# Fitting a minibinder to a MoaF-like domain

The starting design is an 89-residue helical minibinder that rests its first helix and the following loop against the strands of its target, a MoaF-like domain-containing protein from Bacteroidota.

Target sequence: MKRMKKIGTLLILSGLFASCGNNQQQEKCTTTETADAKDYALIGKKGISTFPDMKAEISYASDSTMHWKTTNSKGEITEGDEKFSYEKLTDHLHFLNWVEENGYVISVVINTKDKKVNAFVTYADEKARGKRGSIAREGKFEFIK

Starting binder: GPSLMAVAMSLLRRKVVESGVRPFLSKDGKSDPPQRRFVDRALEVLQEELAKAKDPEERKDLQELIKIFKAVQKNPKAGKYLRKLMYGQ

A model of the two together, with the target as the first chain:
Amino acid sequence: MKRMKKIGTLLILSGLFASCGNNQQQEKCTTTETADAKDYALIGKKGISTFPDMKAEISYASDSTMHWKTTNSKGEITEGDEKFSYEKLTDHLHFLNWVEENGYVISVVINTKDKKVNAFVTYADEKARGKRGSIAREGKFEFIK
Amino acid sequence: GPSLMAVAMSLLRRKVVESGVRPFLSKDGKSDPPQRRFVDRALEVLQEELAKAKDPEERKDLQELIKIFKAVQKNPKAGKYLRKLMYGQ
Repeated sequence: MKRMKKIGTLLILSGLFASCGNNQQQEKCTTTETADAKDYALIGKKGISTFPDMKAEISYASDSTMHWKTTNSKGEITEGDEKFSYEKLTDHLHFLNWVEENGYVISVVINTKDKKVNAFVTYADEKARGKRGSIAREGKFEFIK
Repeated sequence: GPSLMAVAMSLLRRKVVESGVRPFLSKDGKSDPPQRRFVDRALEVLQEELAKAKDPEERKDLQELIKIFKAVQKNPKAGKYLRKLMYGQ
């Protein structure tokens, strides 16, 4: 199979309970939440993240690719594709990071159980500390069809 | 010090993050936008910021930037340069 996934199996840091690794290192420390793990999985699904001034509809097509569509408060729409790095921290906490060609650096944590998303974005800003402006935002997350 | 244009680009980058919409790119996100579209959107942002700004020095800088971008609209070659400033190297 061409699509051999390294779905965070060796990169799941279990910052709460360091127990993830390859398939032989089952999640002994993390509990037996297999039904919840399937229900709260992000990859292969679509979600909508709602922030004060915008919404993002995202298809998480693989553990490294997504199609995003954003809508602002005026109804204007932009969409595109992006590659990202993905790390599953727990069955319901998903850590996504990427750098866009235009120099934005984005870090996102999605909590698929509590339906929350936190985003931290930096960009070039000559007046800011370290010459990087930043915005931290919290929004709501919902799976969609 | 930092040029007024560098300040403008930082403001425009922040606005992209806040709105989630990239009015300075083509709709498909793969090609450069026409110069007129980019400059029109930049002017729109600068004018919105001027309407909100209360600090006299900030207002002066925004007014000068608006003049600069209006002049740039008349230069058919400036758009490529402005896109490079906006989106990195």

On that helix, binder Arg13, Arg14, Val16 and Val17 cover a largely hydrophobic patch formed by target Tyr104, Val121, Tyr123 and Ile135. The loop adds backbone hydrogen bonds, and its Arg22 forms a salt bridge with target Glu100. All structures and binding outcomes here are computed, not measured.

## 1. p.Val17Thr

Is the binder expected to keep, gain or lose binding with p.Val17Thr? It is likely to lose a great deal.

Binder Val17, in helix 1, sits against target Tyr104, Val121 and Ile135. With threonine, no reliable pose emerges. The two side chains are similar in shape, so the probable cost is putting a hydroxyl where a methyl meets nonpolar surface.

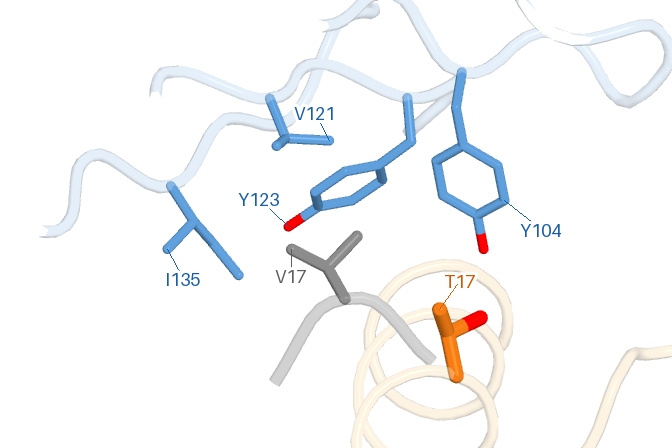
p.Val17Thr overlaid on the earlier pose, with the old side chain gray, the new one orange, and target Tyr104, Val121, Tyr123 and Ile135 blue. Dashes in these pictures mark polar contacts in a single prediction; the text goes by what most predictions agree on, which may be fewer bonds.

## 2. p.Ser10Lys

Should p.Ser10Lys bind worse than the running best? Yes, it is predicted to be far worse.

Binder Ser10, also in helix 1, touches target Asp125. Lysine offers a complementary charge, yet the variant cannot be placed with confidence. Its long side chain may not fit where serine does.

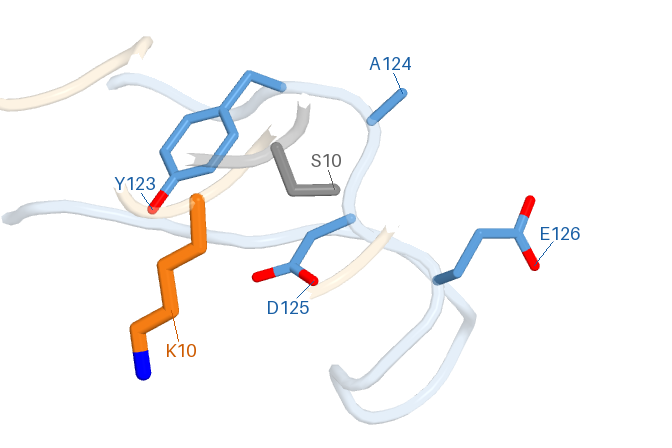
p.Ser10Lys overlaid on the earlier pose, beside target Tyr123, Ala124, Asp125 and Glu126.

## 3. p.Val16Met

Is p.Val16Met a downgrade? No, it is a predicted upgrade and becomes the running best.

Binder Val16 leans from helix 1 onto target Tyr104, which methionine only grazes. Elsewhere, binder Val7 gains contact with target Lys127 and binder Arg22 settles against target Glu100 and Tyr104, while binder Val21 leaves target Asn72 and Glu76. The benefit may come from this adjusted seating, since the local contact does not explain it.

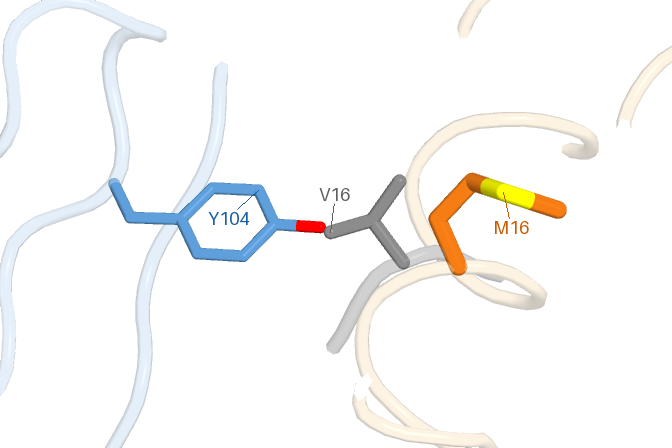
p.Val16Met beside target Tyr104.

## 4. p.Val17Asp

After p.Val17Asp, does the binder attach better? No, it is predicted to attach far less well.

Binder Val17 still covers target Tyr104, Val121 and Ile135, and aspartate leaves no dependable pose. Burying a charge is costly, and together with the threonine result this suggests that the site needs a nonpolar side chain.

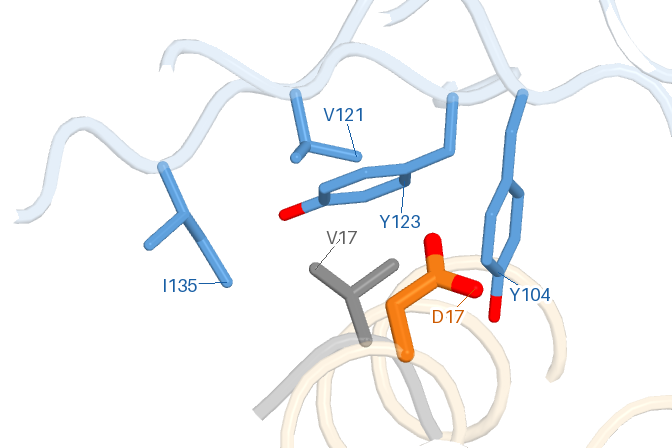
p.Val17Asp overlaid on the earlier pose, among target Tyr104, Val121, Tyr123 and Ile135.

## 5. p.Glu18Asp

Does p.Glu18Asp bring stronger binding? No, predicted binding weakens sharply.

Glu18, in the binder loop, lies against target Ile135 and makes a backbone hydrogen bond to target Arg137. The variant's placement is uncertain. Aspartate keeps the charge but is a carbon shorter, perhaps leaving too little nonpolar chain for the isoleucine.

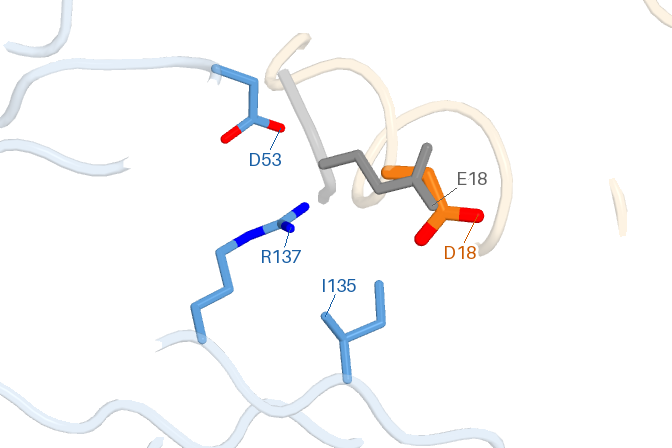
p.Glu18Asp near target Asp53, Ile135 and Arg137.

## 6. p.Arg37Phe

Is p.Arg37Phe better, worse or a tie? Far worse, by prediction.

Binder Arg37, in helix 2, only brushes target Ile77, yet phenylalanine yields no trustworthy complex. So light a contact does not explain the loss, though a rigid ring may be hard to accommodate.

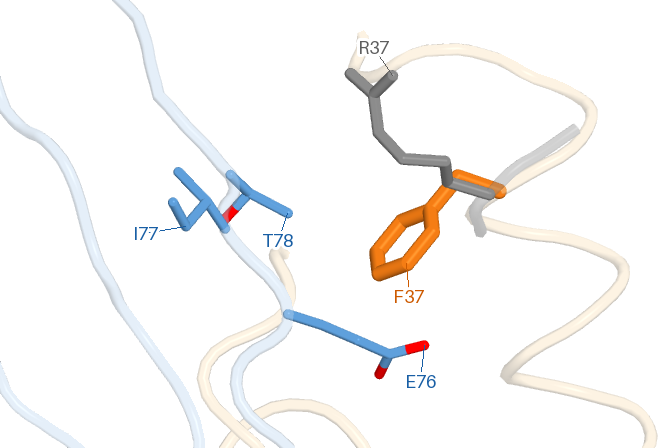
p.Arg37Phe overlaid on the earlier pose, beside target Glu76, Ile77 and Thr78.

## 7. p.Gly20Ala

Should we expect p.Gly20Ala to keep, gain or lose binding? A large loss is likely.

Gly20 in the binder loop makes backbone hydrogen bonds to target Thr70 and Thr78. With alanine, the binder finds no convincing position. Glycine permits close approaches and unusual backbone angles, and an added methyl could obstruct either.

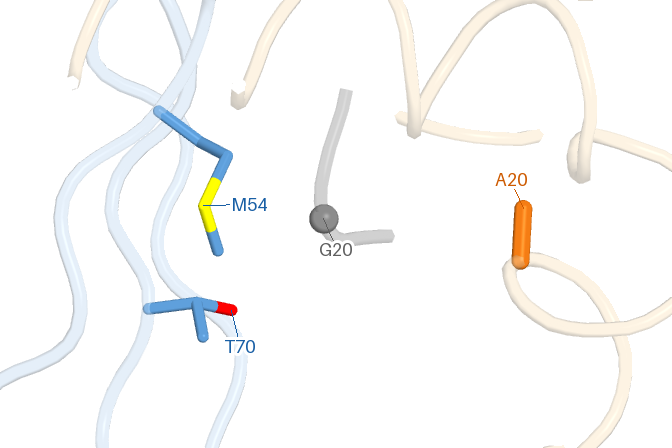
p.Gly20Ala overlaid on the earlier pose, near target Met54 and Thr70.

## 8. p.Tyr87Phe

Should p.Tyr87Phe bind worse than the running best? Yes, much worse in the model.

Binder Tyr87, in helix 4, rests on target Glu101 and Asn102. Removing its hydroxyl leaves the pose unresolved. That group may suit this polar target loop, although no specific hydrogen bond accounts for the effect.

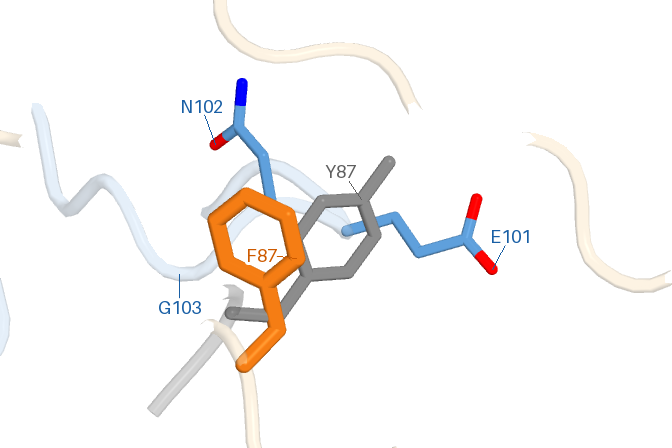
p.Tyr87Phe overlaid on the earlier pose, beside target Glu101, Asn102 and Gly103.

## 9. p.Arg13Met/p.Arg37Ile

Does p.Arg13Met/p.Arg37Ile count as a downgrade? Yes, a large one is predicted.

Binder Arg13 lies against target Tyr123 and Ala124 and hydrogen-bonds to the latter's backbone, while binder Arg37 hardly reaches the target. The variant has no reliable pose. Methionine cannot donate that bond, which is a plausible cause, but the paired replacements prevent a firm assignment.

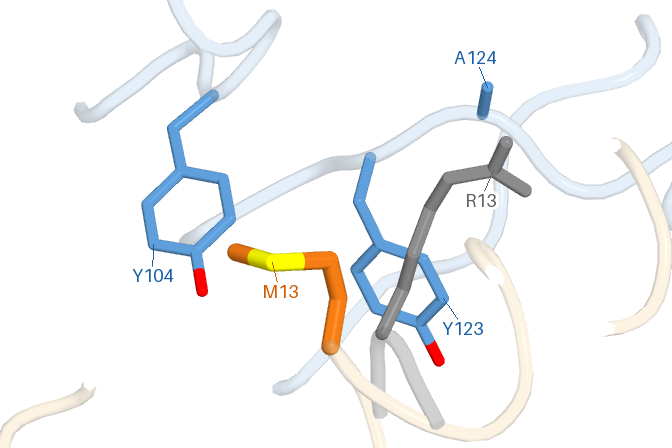
p.Arg13Met overlaid on the earlier pose, beside target Tyr104, Tyr123 and Ala124.

## 10. p.Val21Phe

Does the binder attach better after p.Val21Phe? No, it is expected to attach much less well.

In the running best, binder Val21 touches target Thr78. Phenylalanine makes the whole placement doubtful, possibly because its bulk crowds a loop that runs close to the target's strands.

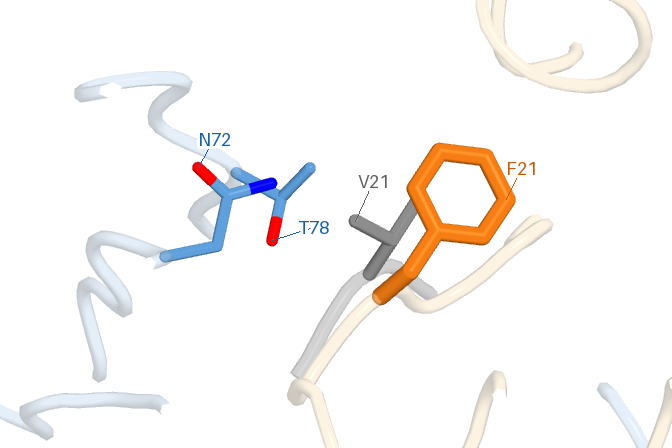
p.Val21Phe near target Asn72 and Thr78.

## 11. p.Glu18Phe

Does p.Glu18Phe strengthen binding? Yes, stronger binding is predicted, and it joins Met16 in the running best.

Binder Glu18 contacts target Ile135 and Arg137. Phenylalanine lies against both and also reaches target Phe51, Ala119 and Val121. Filling this hydrophobic site apparently outweighs the losses, which include the backbone hydrogen bond from binder Gly20 to target Thr78.

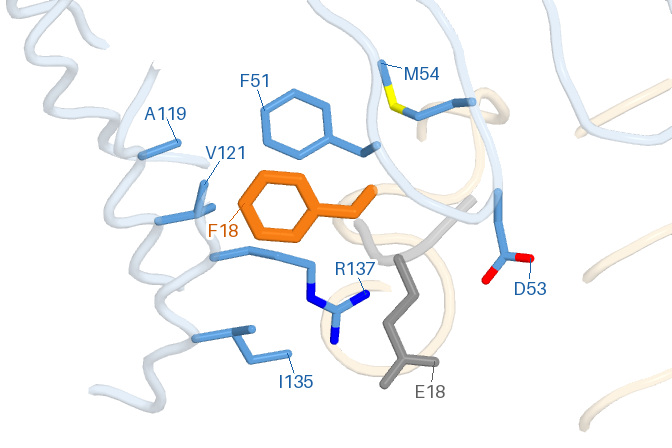
p.Glu18Phe among target Phe51, Ala119, Val121, Ile135 and Arg137.

## 12. p.Val21Thr/p.Arg37Ile

Better, worse or a tie for p.Val21Thr/p.Arg37Ile? Better, by prediction, and both replacements carry forward.

Binder Val21 now only skims target Asn72, whereas threonine hydrogen-bonds to it with little change in size. Binder Arg37 by this stage hydrogen-bonds to target Ile77 and Thr78; isoleucine gives up those bonds and nestles against target Glu76 and Thr78. Nearby, binder Arg41 gains contact with target Lys74 and a salt bridge with target Glu76. Neither replacement can be credited alone.

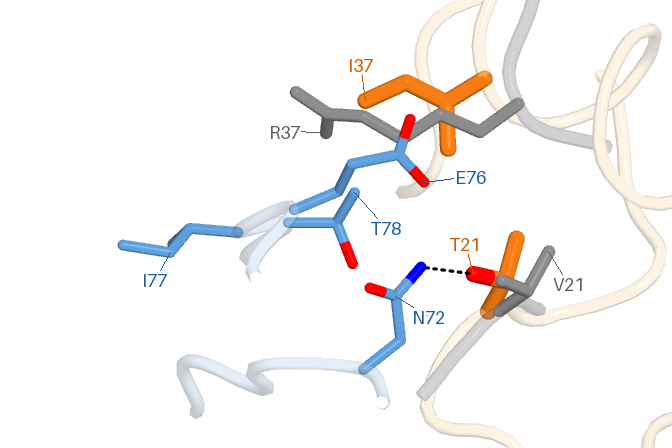
p.Val21Thr/p.Arg37Ile beside target Asn72, Glu76, Ile77 and Thr78.

## 13. p.Asp32Ser

Is p.Asp32Ser expected to keep, gain or lose binding? It is likely to gain, and the variant becomes the running best.

Asp32, in a binder loop, lightly touches target Thr78 and Glu79, while serine makes no lasting contact. Removing a negative charge near that glutamate may ease repulsion. Farther off, binder Ser10 gains a hydrogen bond to target Asp125, and binder Arg13 switches its hydrogen bond from the backbone of target Asn102 to that of Ala124, though helix 1 loses some packing.

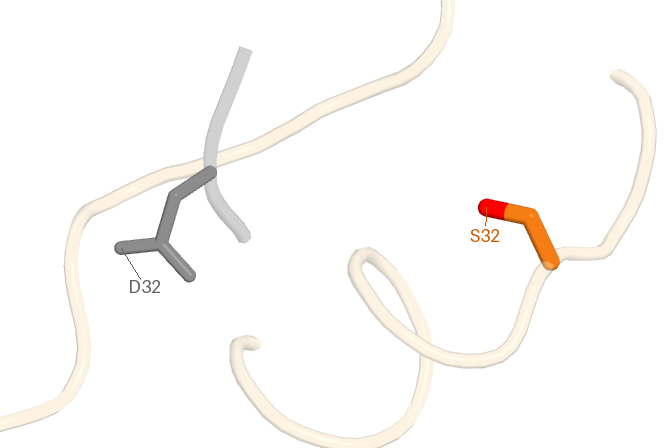
p.Asp32Ser with the old binder overlaid on the new pose and no target residue close enough to draw.

## 14. p.Val7Ala

Should p.Val7Ala bind worse than the running best? No, it is predicted to bind better, and it is kept.

Binder Val7 touches target Lys127, and alanine gives up that contact. Further along, binder Val17 gains a backbone hydrogen bond to target Tyr104 and contact with target Tyr123, and binder Phe18 regains contact with target Phe51. The smaller side chain may let helix 1 settle more favorably.

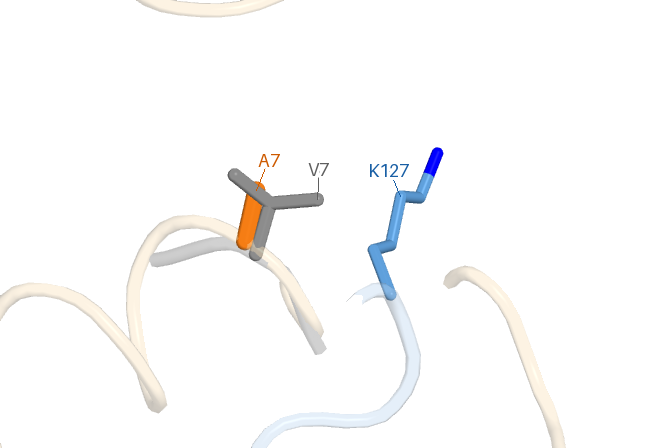
p.Val7Ala near target Lys127.

## 15. p.Phe18Arg

After p.Phe18Arg, does the binder attach better? No, modelled attachment is far poorer.

Arginine keeps contact with target Ile135 but loses the ring's hold on target Phe51 and Ala119. Despite a backbone hydrogen bond to target Arg137, it brings a like charge close to that residue. Binder Arg13 also loses its grip on target Ala124. Lost hydrophobic packing and repulsion probably both contribute.

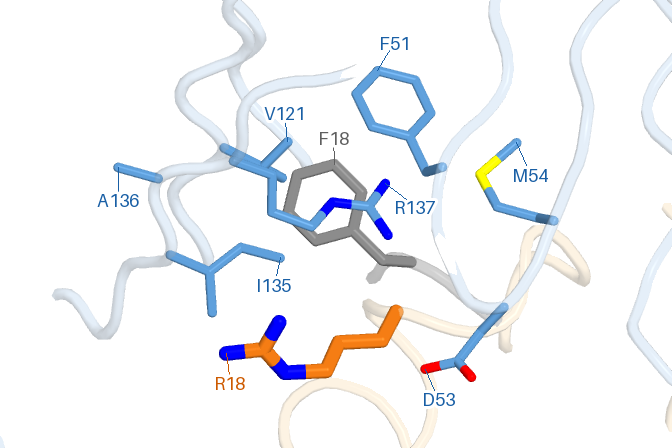
p.Phe18Arg among target Phe51, Val121, Ile135 and Arg137.

## 16. p.Glu44Arg

Does p.Glu44Arg bring stronger binding? No, predicted binding falls steeply.

Binder Glu44, in helix 2, forms a salt bridge with target Lys74. Arginine puts a positive charge beside that lysine and pairs with target Glu76, which loses its contact with binder Ile37. New contacts from binder Gly20 and Ser32 do not appear to offset the charge reversal.

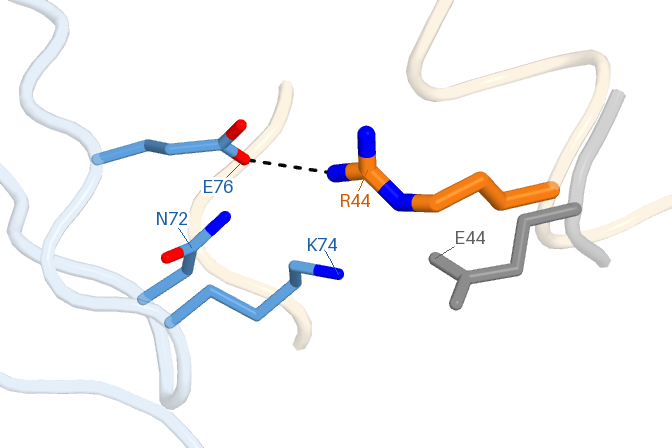
p.Glu44Arg beside target Asn72, Lys74 and Glu76.

## The final design and what the target wants

The overall best is variant 14, carrying p.Val7Ala/p.Val16Met/p.Glu18Phe/p.Val21Thr/p.Asp32Ser/p.Arg37Ile. It has a confidently modelled interface and is predicted to bind far better than the start.

Final binder: GPSLMAAAMSLLRRKMVFSGTRPFLSKDGKSSPPQRIFVDRALEVLQEELAKAKDPEERKDLQELIKIFKAVQKNPKAGKYLRKLMYGQ

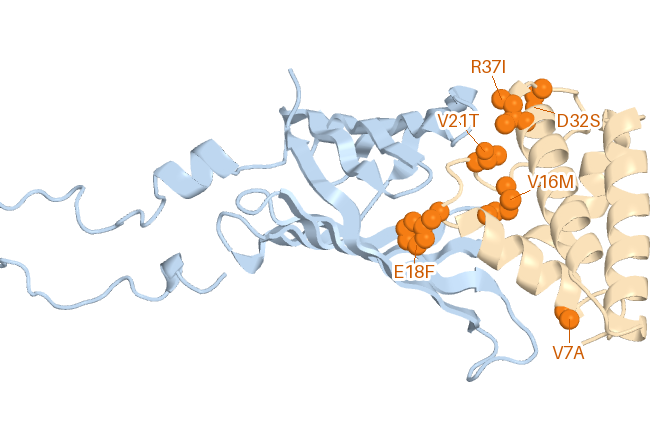
The final complex, with the target pale blue, the binder pale orange and side chains that differ from the start as orange spheres.

The predictions favor a nonpolar center: binder Val17 against target Tyr104, Val121, Tyr123 and Ile135, and an aromatic ring at binder position 18 reaching target Phe51 and Ala119. Around it, binder Ser10, Arg13 and Arg14 supply hydrogen bonds. The binder loop does best with glycine at 20 and a compact residue at 21, where threonine is favored together with Ile37. Binder Ala7, Met16 and Ser32 seem to help indirectly.

At the rim, the favored design matches charges, pairing binder Arg22 with target Glu100, binder Lys27 and Arg83 with target Glu101, binder Arg41 with target Glu76, and binder Glu44 with target Lys74.

On the binder, the predictions argue against polarity at 17, aspartate or arginine at 18, added bulk at 10, 20 or 21, phenylalanine at 37, a positive charge at 44, and removing the hydroxyl of Tyr87.